# Designing a nanobody against a bacterial histidine phosphatase family protein

Our target is a bacterial histidine phosphatase family protein: MKNIFCIRHGLAFHNIKAMEIGSDAYLMEECFDAPLVEKGIQQAKDLGNQWKGLNAIQIVFVSPLTRTLQTCQEIFQAHPGVKIIAHDQVKEYPQGLQICNKRREKLELEKQFPGIDFSGLDSESDEMWRDDRIEEIEELRERIEQFKTMLQELAETNIAIVSHSAYLNQFLYGTLGDESNPLKHCHPYQLEME

Our starting nanobody, numbered sequentially along its chain, is: QVQLQESGGGLVQAGGSLRLSCAAAGRIPDLSRVGWFRQAPGKEREFVGTMILLRGIPYYADSVKGRFIISRDNAKNTVYLQMNSLKPEDTAVYYCAALESRYGEFIYKLYWGQGTQVTVSS

This is the structural model for those sequences.
Amino acid sequence: MKNIFCIRHGLAFHNIKAMEIGSDAYLMEECFDAPLVEKGIQQAKDLGNQWKGLNAIQIVFVSPLTRTLQTCQEIFQAHPGVKIIAHDQVKEYPQGLQICNKRREKLELEKQFPGIDFSGLDSESDEMWRDDRIEEIEELRERIEQFKTMLQELAETNIAIVSHSAYLNQFLYGTLGDESNPLKHCHPYQLEME
Amino acid sequence: QVQLQESGGGLVQAGGSLRLSCAAAGRIPDLSRVGWFRQAPGKEREFVGTMILLRGIPYYADSVKGRFIISRDNAKNTVYLQMNSLKPEDTAVYYCAALESRYGEFIYKLYWGQGTQVTVSS
């Protein structure tokens, strides 16, 4: 029995920009790998201080985008020594064209986030993100299935995943979700898995 | 299905101007955007600007803001890119793209034109 806790990153700059101008924000260079805004940082700190289950988490998987890495650091600073592993398969959907979903180079991420294990990233540059195509839903379903299979093989039974709205909706519920009922920022949604 | 055809590329001296056209065949959904991207040799294809077709609101990359202007002609189902004060760094293949959004939140579908070469000589 696995207990999986899925956490959407805190409020980030691209979320704010999209509220102003819509999804065109996701194409603009200023939203490249957008960081958390101050409110997003506070949301992550609040979860770290208030989550009763925090210290029971044995391993954390985090999307290697700056907003999710920052969220993860703020939540788990109250649980020092927990393993935190970056994993490309939990990056936002869709990969491609939308610059906010492209990660930085592995070496750059290692320098910026030294407490996170990036050894699982297969490549220096982001090879999942393409400048001329957009990830199809079947590709998302495949990388979710592969990731769930990997989780089932772990010895650890209390697992956190820090990721993104569309990815986590598909992971938890088999749908991409909608604007009328978005996943809350920095809220641990639980999934029990065999 | 959307079919896009770019035209208007060519060779121009630095400081000059060109106007690119993107003619669309087929129905572009109301929530779609038409945009311009460019790809210099050895580089990734980069965003230049978009226009939301329903509202006519354009957005530009910082590198072209103030020099490039996107406009449209609904009667001709055509979007234009007016490029002014051209620099050698603007040399690239320029692509027109139609972009579909789902639930207003993210772009999930992409249709490319064939591309048109713009060369800016110093």

Every structure and binding effect we discuss is predicted by computation, not measured.

## 1. G104T

We begin in the binder's CDR3 loop, where Gly104 grazes target Ser23 and Glu179. G104T is predicted to lower affinity, so the starting design remains the template, our best design so far. Threonine only brushes target Gly177 and Glu179. Perhaps the loop needs glycine's flexibility.

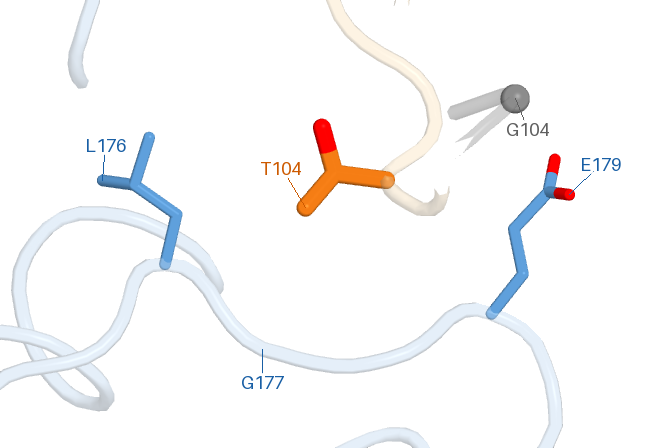
G104T near target Leu176, Gly177 and Glu179, with the old side chain gray, the new one orange and target residues blue. Dashes in these pictures mark polar contacts in a single prediction; a bond that most other predictions lack is treated as absent in the text.

## 2. I107V

Binder Ile107, also in CDR3, rests against target Leu27 and Gln98, with a backbone hydrogen bond to the latter. For binding, I107V is predicted to be severely detrimental. The mutant finds no reliable pose. Valine is just one carbon smaller, which suggests that filling this space matters.

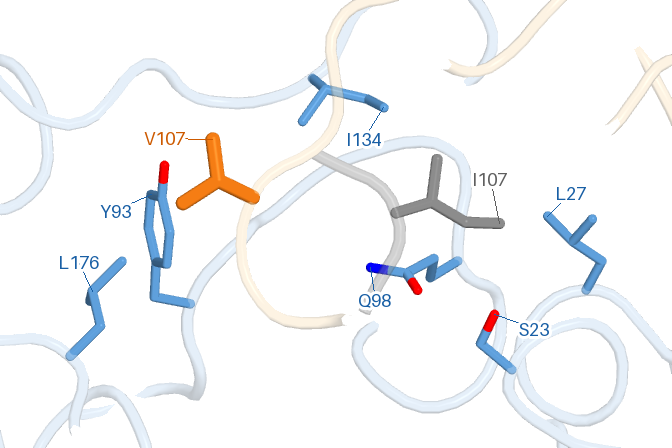
I107V overlaid on the template's pose, near target Leu27, Gln98 and Ile134.

## 3. Y59N

Over in CDR2, Tyr59 lies against target Ile21 and Asp24. After Y59N, the modelled interface is plausibly more stable, and this mutant becomes the template. Asparagine keeps both contacts and adds a hydrogen bond to Asp24, probably helping by pairing its amide with that carboxylate.

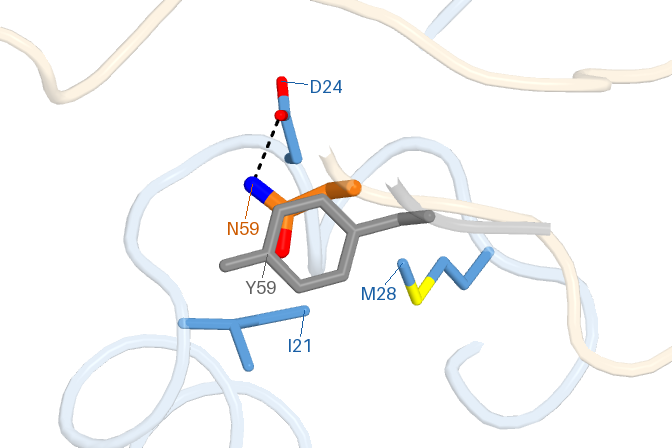
Y59N with target Ile21, Asp24 and Met28.

## 4. L110R

Back in CDR3, Leu110 sits against target Leu97 and Ile134. L110R is predicted to lower affinity sharply, so we keep leucine. No dependable pose emerges, but a long, charged side chain presumably suits these hydrophobic neighbours poorly.

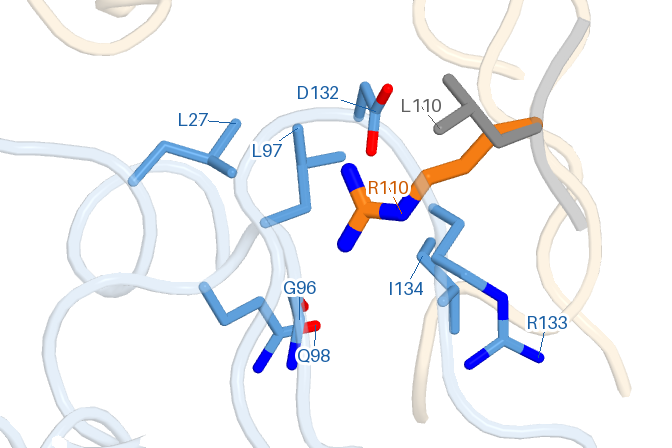
L110R overlaid on the template's pose, near target Leu97, Arg133 and Ile134.

## 5. Y103I

Tyr103, in CDR3, only skims target Gly177 and Glu179. The computed effect of Y103I on binding is strongly detrimental. The nanobody can no longer be placed with confidence, a loss that tyrosine's light contacts do not explain.

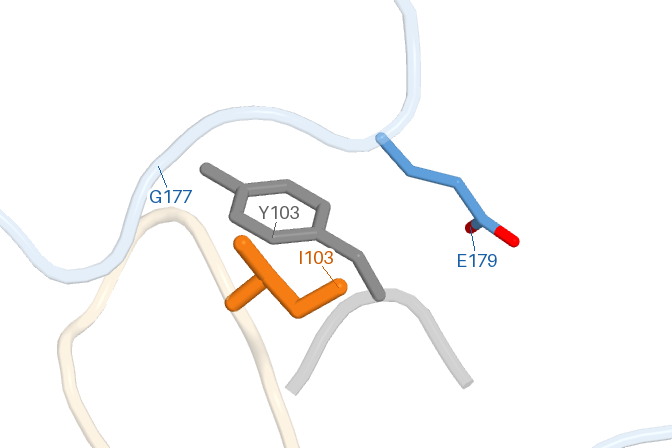
Y103I overlaid on the template's pose, near target Gly177 and Glu179.

## 6. E105Y

Nearby, binder Glu105 touches target Glu179, putting two negative charges together. With E105Y, the predicted interface is plausibly as stable as before, and the template stands. Tyrosine also touches Glu179, so the repulsion it removes may cost little.

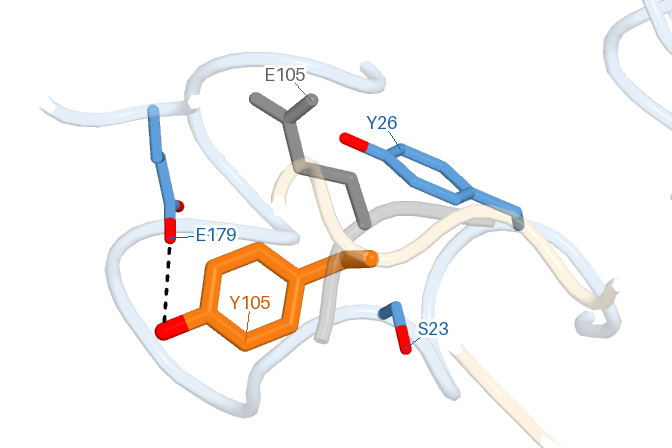
E105Y with target Ser23, Tyr26 and Glu179.

## 7. Y103R

We return to binder Tyr103 and its faint contact with target Gly177 and Glu179. Y103R is predicted to weaken affinity greatly. You might expect arginine to pair with that glutamate, but no trustworthy pose appears, and the cause remains unclear.

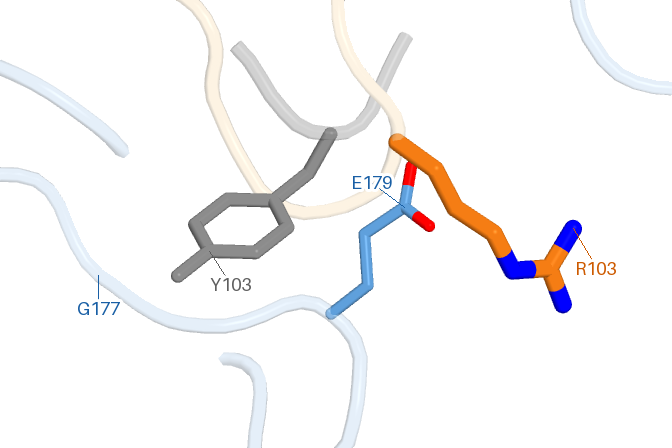
Y103R with target Gly177 and Glu179.

## 8. R33W

Now consider CDR1, where Arg33 forms a salt bridge with target Asp24 and a hydrogen bond to target Ser23. For predicted binding, R33W is highly detrimental. The nanobody adopts a different pose, with tryptophan against target Leu27 and Leu97. Arginine's charge pairing likely helps set the original orientation, and we keep it.

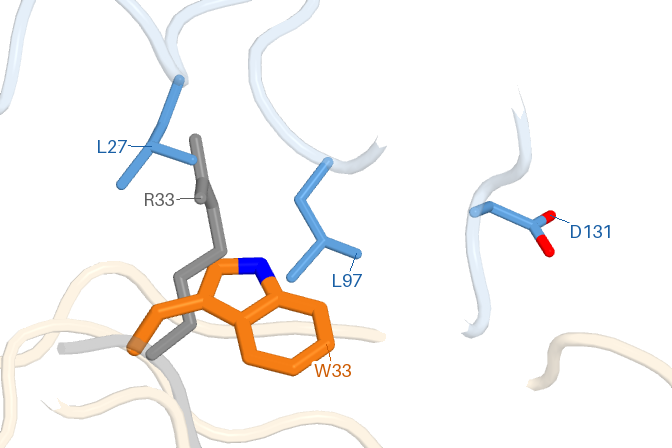
R33W with the template overlaid on the mutant's pose, near target Leu27, Leu97 and Asp131.

## 9. L99W

In CDR3, Leu99 scarcely reaches target Leu27 and Leu97. After L99W, the computed interface is plausibly more stable, so the replacement joins Y59N in the template. Tryptophan settles against Leu27, its larger ring probably covering hydrophobic surface that leucine leaves open.

Other contacts shift too. Binder Glu105 gains contact with target Tyr26 and a backbone hydrogen bond to target Gln98, while binder Thr50 trades its hydrogen bond to target Asp24 for packing. Binder Arg33 loses its bond to target Ser23, and binder Phe37 its contact with target Leu27.

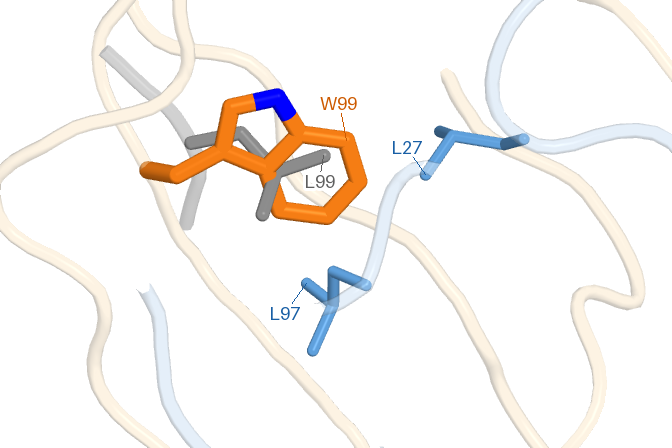
L99W with target Leu27 and Leu97.

## 10. N59Y

What if we now restore tyrosine in CDR2, where Asn59 touches and hydrogen-bonds to target Asp24? N59Y is predicted to reduce affinity, so asparagine stays. Tyrosine contacts target Ile21 and Asp24, but its hydrogen bond goes to the Ile21 backbone. Elsewhere, binder Phe106 and Leu110 gain packing, while binder Phe47 loses target Met28. Both directions of this swap suggest that the bond to Asp24 is the valuable one.

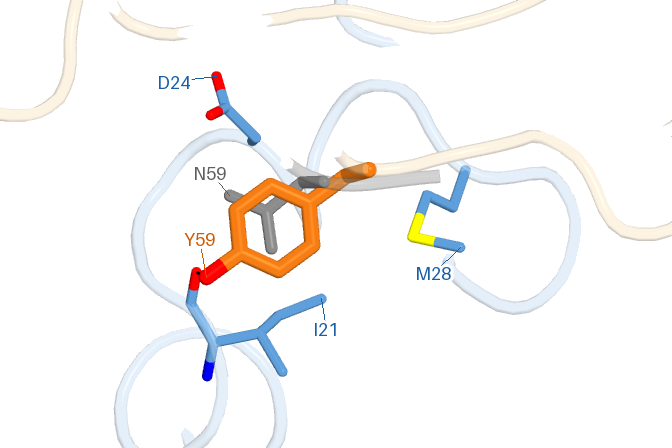
N59Y with target Ile21, Asp24 and Met28.

## 11. L110H

In the current template, binder Leu110 leans on target Leu97 and Arg133. L110H is predicted to be very harmful to binding. Histidine keeps both neighbours and adds target Ile134, although binder Phe37 loses touch with Leu97. Those changes hardly explain so large a drop. As with arginine, polarity beside a hydrophobic patch may be the problem.

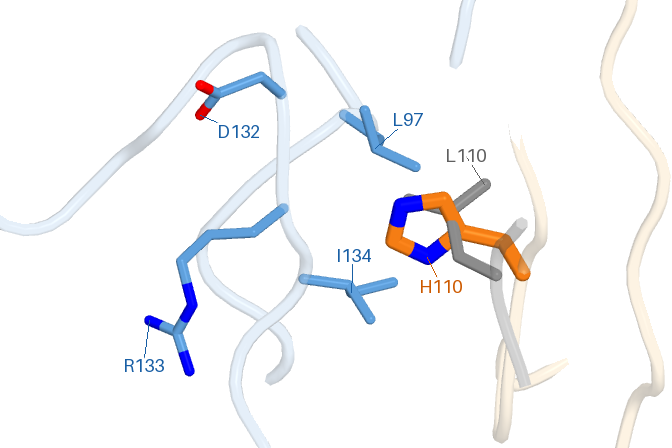
L110H with target Leu97, Arg133 and Ile134.

## 12. Y108F

Tyr108, in CDR3, has no lasting contact with the target. Y108F leaves the modelled interface plausibly about as stable, and we do not carry it forward. Phenylalanine merely grazes target Tyr93 and Leu176, so the missing hydroxyl seems unimportant.

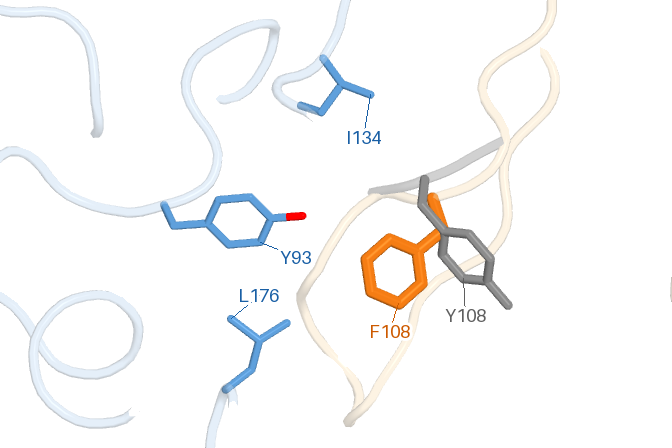
Y108F with target Tyr93, Ile134 and Leu176.

## 13. R102Y

In the same loop, Arg102 brushes target Ile137 and Leu176. R102Y is predicted to preserve affinity, leaving the template unchanged. Tyrosine packs against Leu176, and binder Phe106 gains target Pro94. However, binder Arg33 and Glu105 lose packing against target Asp24 and Tyr26, respectively. The gains and losses may cancel.

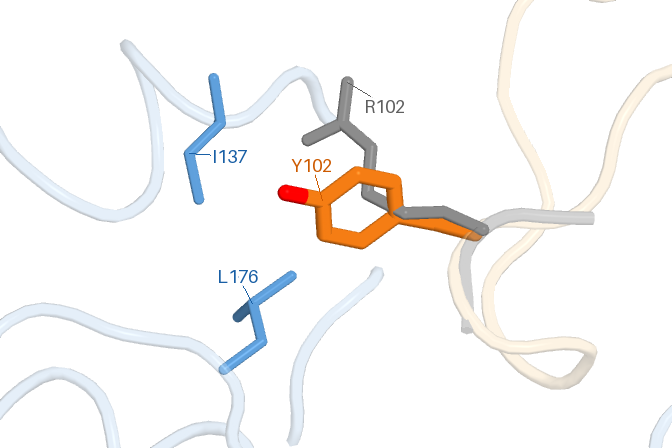
R102Y with target Ile137 and Leu176.

## 14. F106Y

Phe106, in CDR3, rests on target Ala166 and Leu176. For binding, F106Y is computed to be neutral, so we retain the template. Tyrosine keeps those contacts, adds target Pro94 and hydrogen-bonds to the Leu176 backbone, while binder Tyr103 reaches target Asp178. The new bond may only repay the cost of taking the hydroxyl out of water.

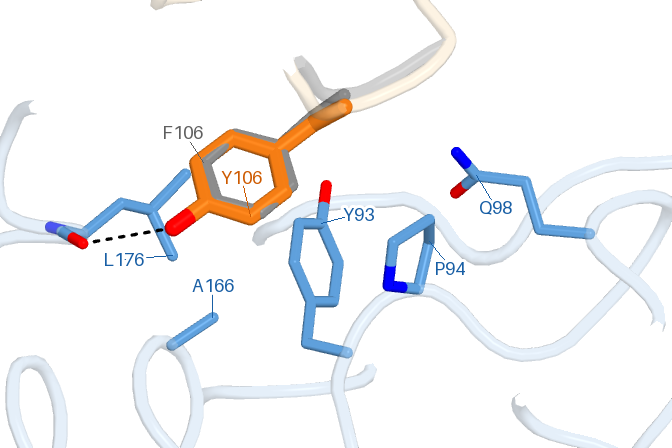
F106Y with target Pro94, Ala166 and Leu176.

## 15. Y103K

Binder Tyr103 now lies against target Leu176. After Y103K, the predicted interface is plausibly as stable as before, and tyrosine stays. Lysine only skims target Gly177 and Glu179. The contacts do not tell us why it is tolerated when isoleucine and arginine are not. Those mutants lack binder Trp99, so the surrounding loop may matter.

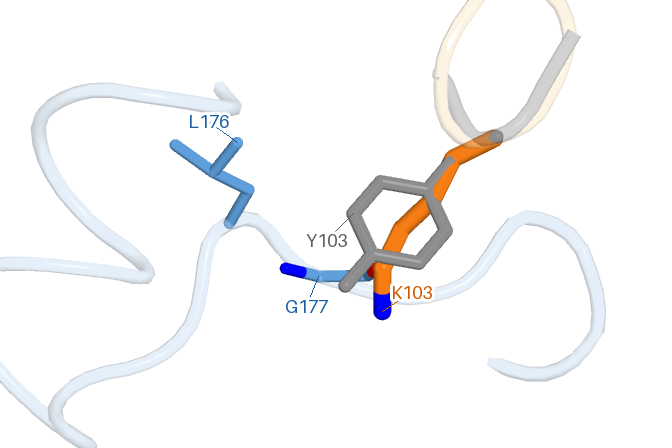
Y103K with target Leu176 and Gly177.

## 16. F106N

We revisit binder Phe106, against target Ala166 and Leu176. F106N is predicted to enhance affinity, and it enters the template. Asparagine takes different partners, touching target Ser23 and Tyr26 and hydrogen-bonding to target Gln98.

Around it, binder Gly104 and Glu105 give up their backbone hydrogen bonds to Ser23 and Gln98, and Glu105 leaves Tyr26. Binder Tyr103 gains target Gly177 and Asp178, and binder Phe37 regains target Leu27. A small polar residue probably allows a loop arrangement that neither aromatic ring favors.

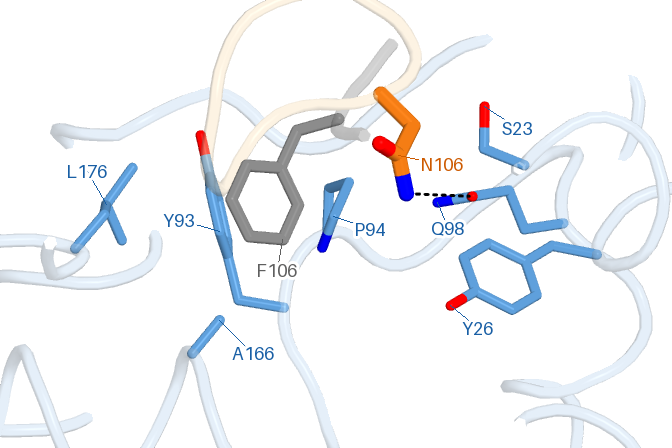
F106N with target Ser23, Tyr26, Gln98, Ala166 and Leu176.

## What this target wants from a binder

Our best design combines Y59N, L99W and F106N. It has a confidently modelled interface and is predicted to bind far better than the starting nanobody.

Its sequence is: QVQLQESGGGLVQAGGSLRLSCAAAGRIPDLSRVGWFRQAPGKEREFVGTMILLRGIPNYADSVKGRFIISRDNAKNTVYLQMNSLKPEDTAVYYCAAWESRYGENIYKLYWGQGTQVTVSS

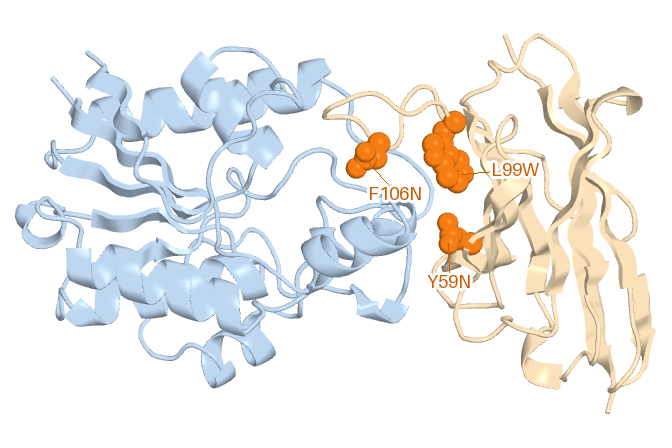
The whole complex, with the target pale blue, the binder pale orange and the Y59N, L99W and F106N side chains as orange spheres.

So what do the predictions favor? First, they favor hydrophobic cover for target Leu27, Leu97 and Ile134. The binder supplies a large aromatic at Trp99 and aliphatic side chains at Ile107 and Leu110, supported by framework Phe37, Phe47 and Trp112.

Second, they favor well-placed polar partners. Target Asp24 takes a positive charge from binder Arg33 and a hydrogen bond from binder Asn59, while target Gln98 pairs with the small amide of binder Asn106. In the framework, Glu44 forms a salt bridge with target Lys102, and Arg45 a backbone hydrogen bond with target Asp131, although no mutant tests the framework contacts.

Finally, the predictions argue against shortening binder Ile107, putting polar or charged residues at 110, swapping Arg33 for tryptophan or replacing Gly104 with threonine. Position 103 calls for caution, while 102, 105 and 108 accept the replacements we try without clear gain.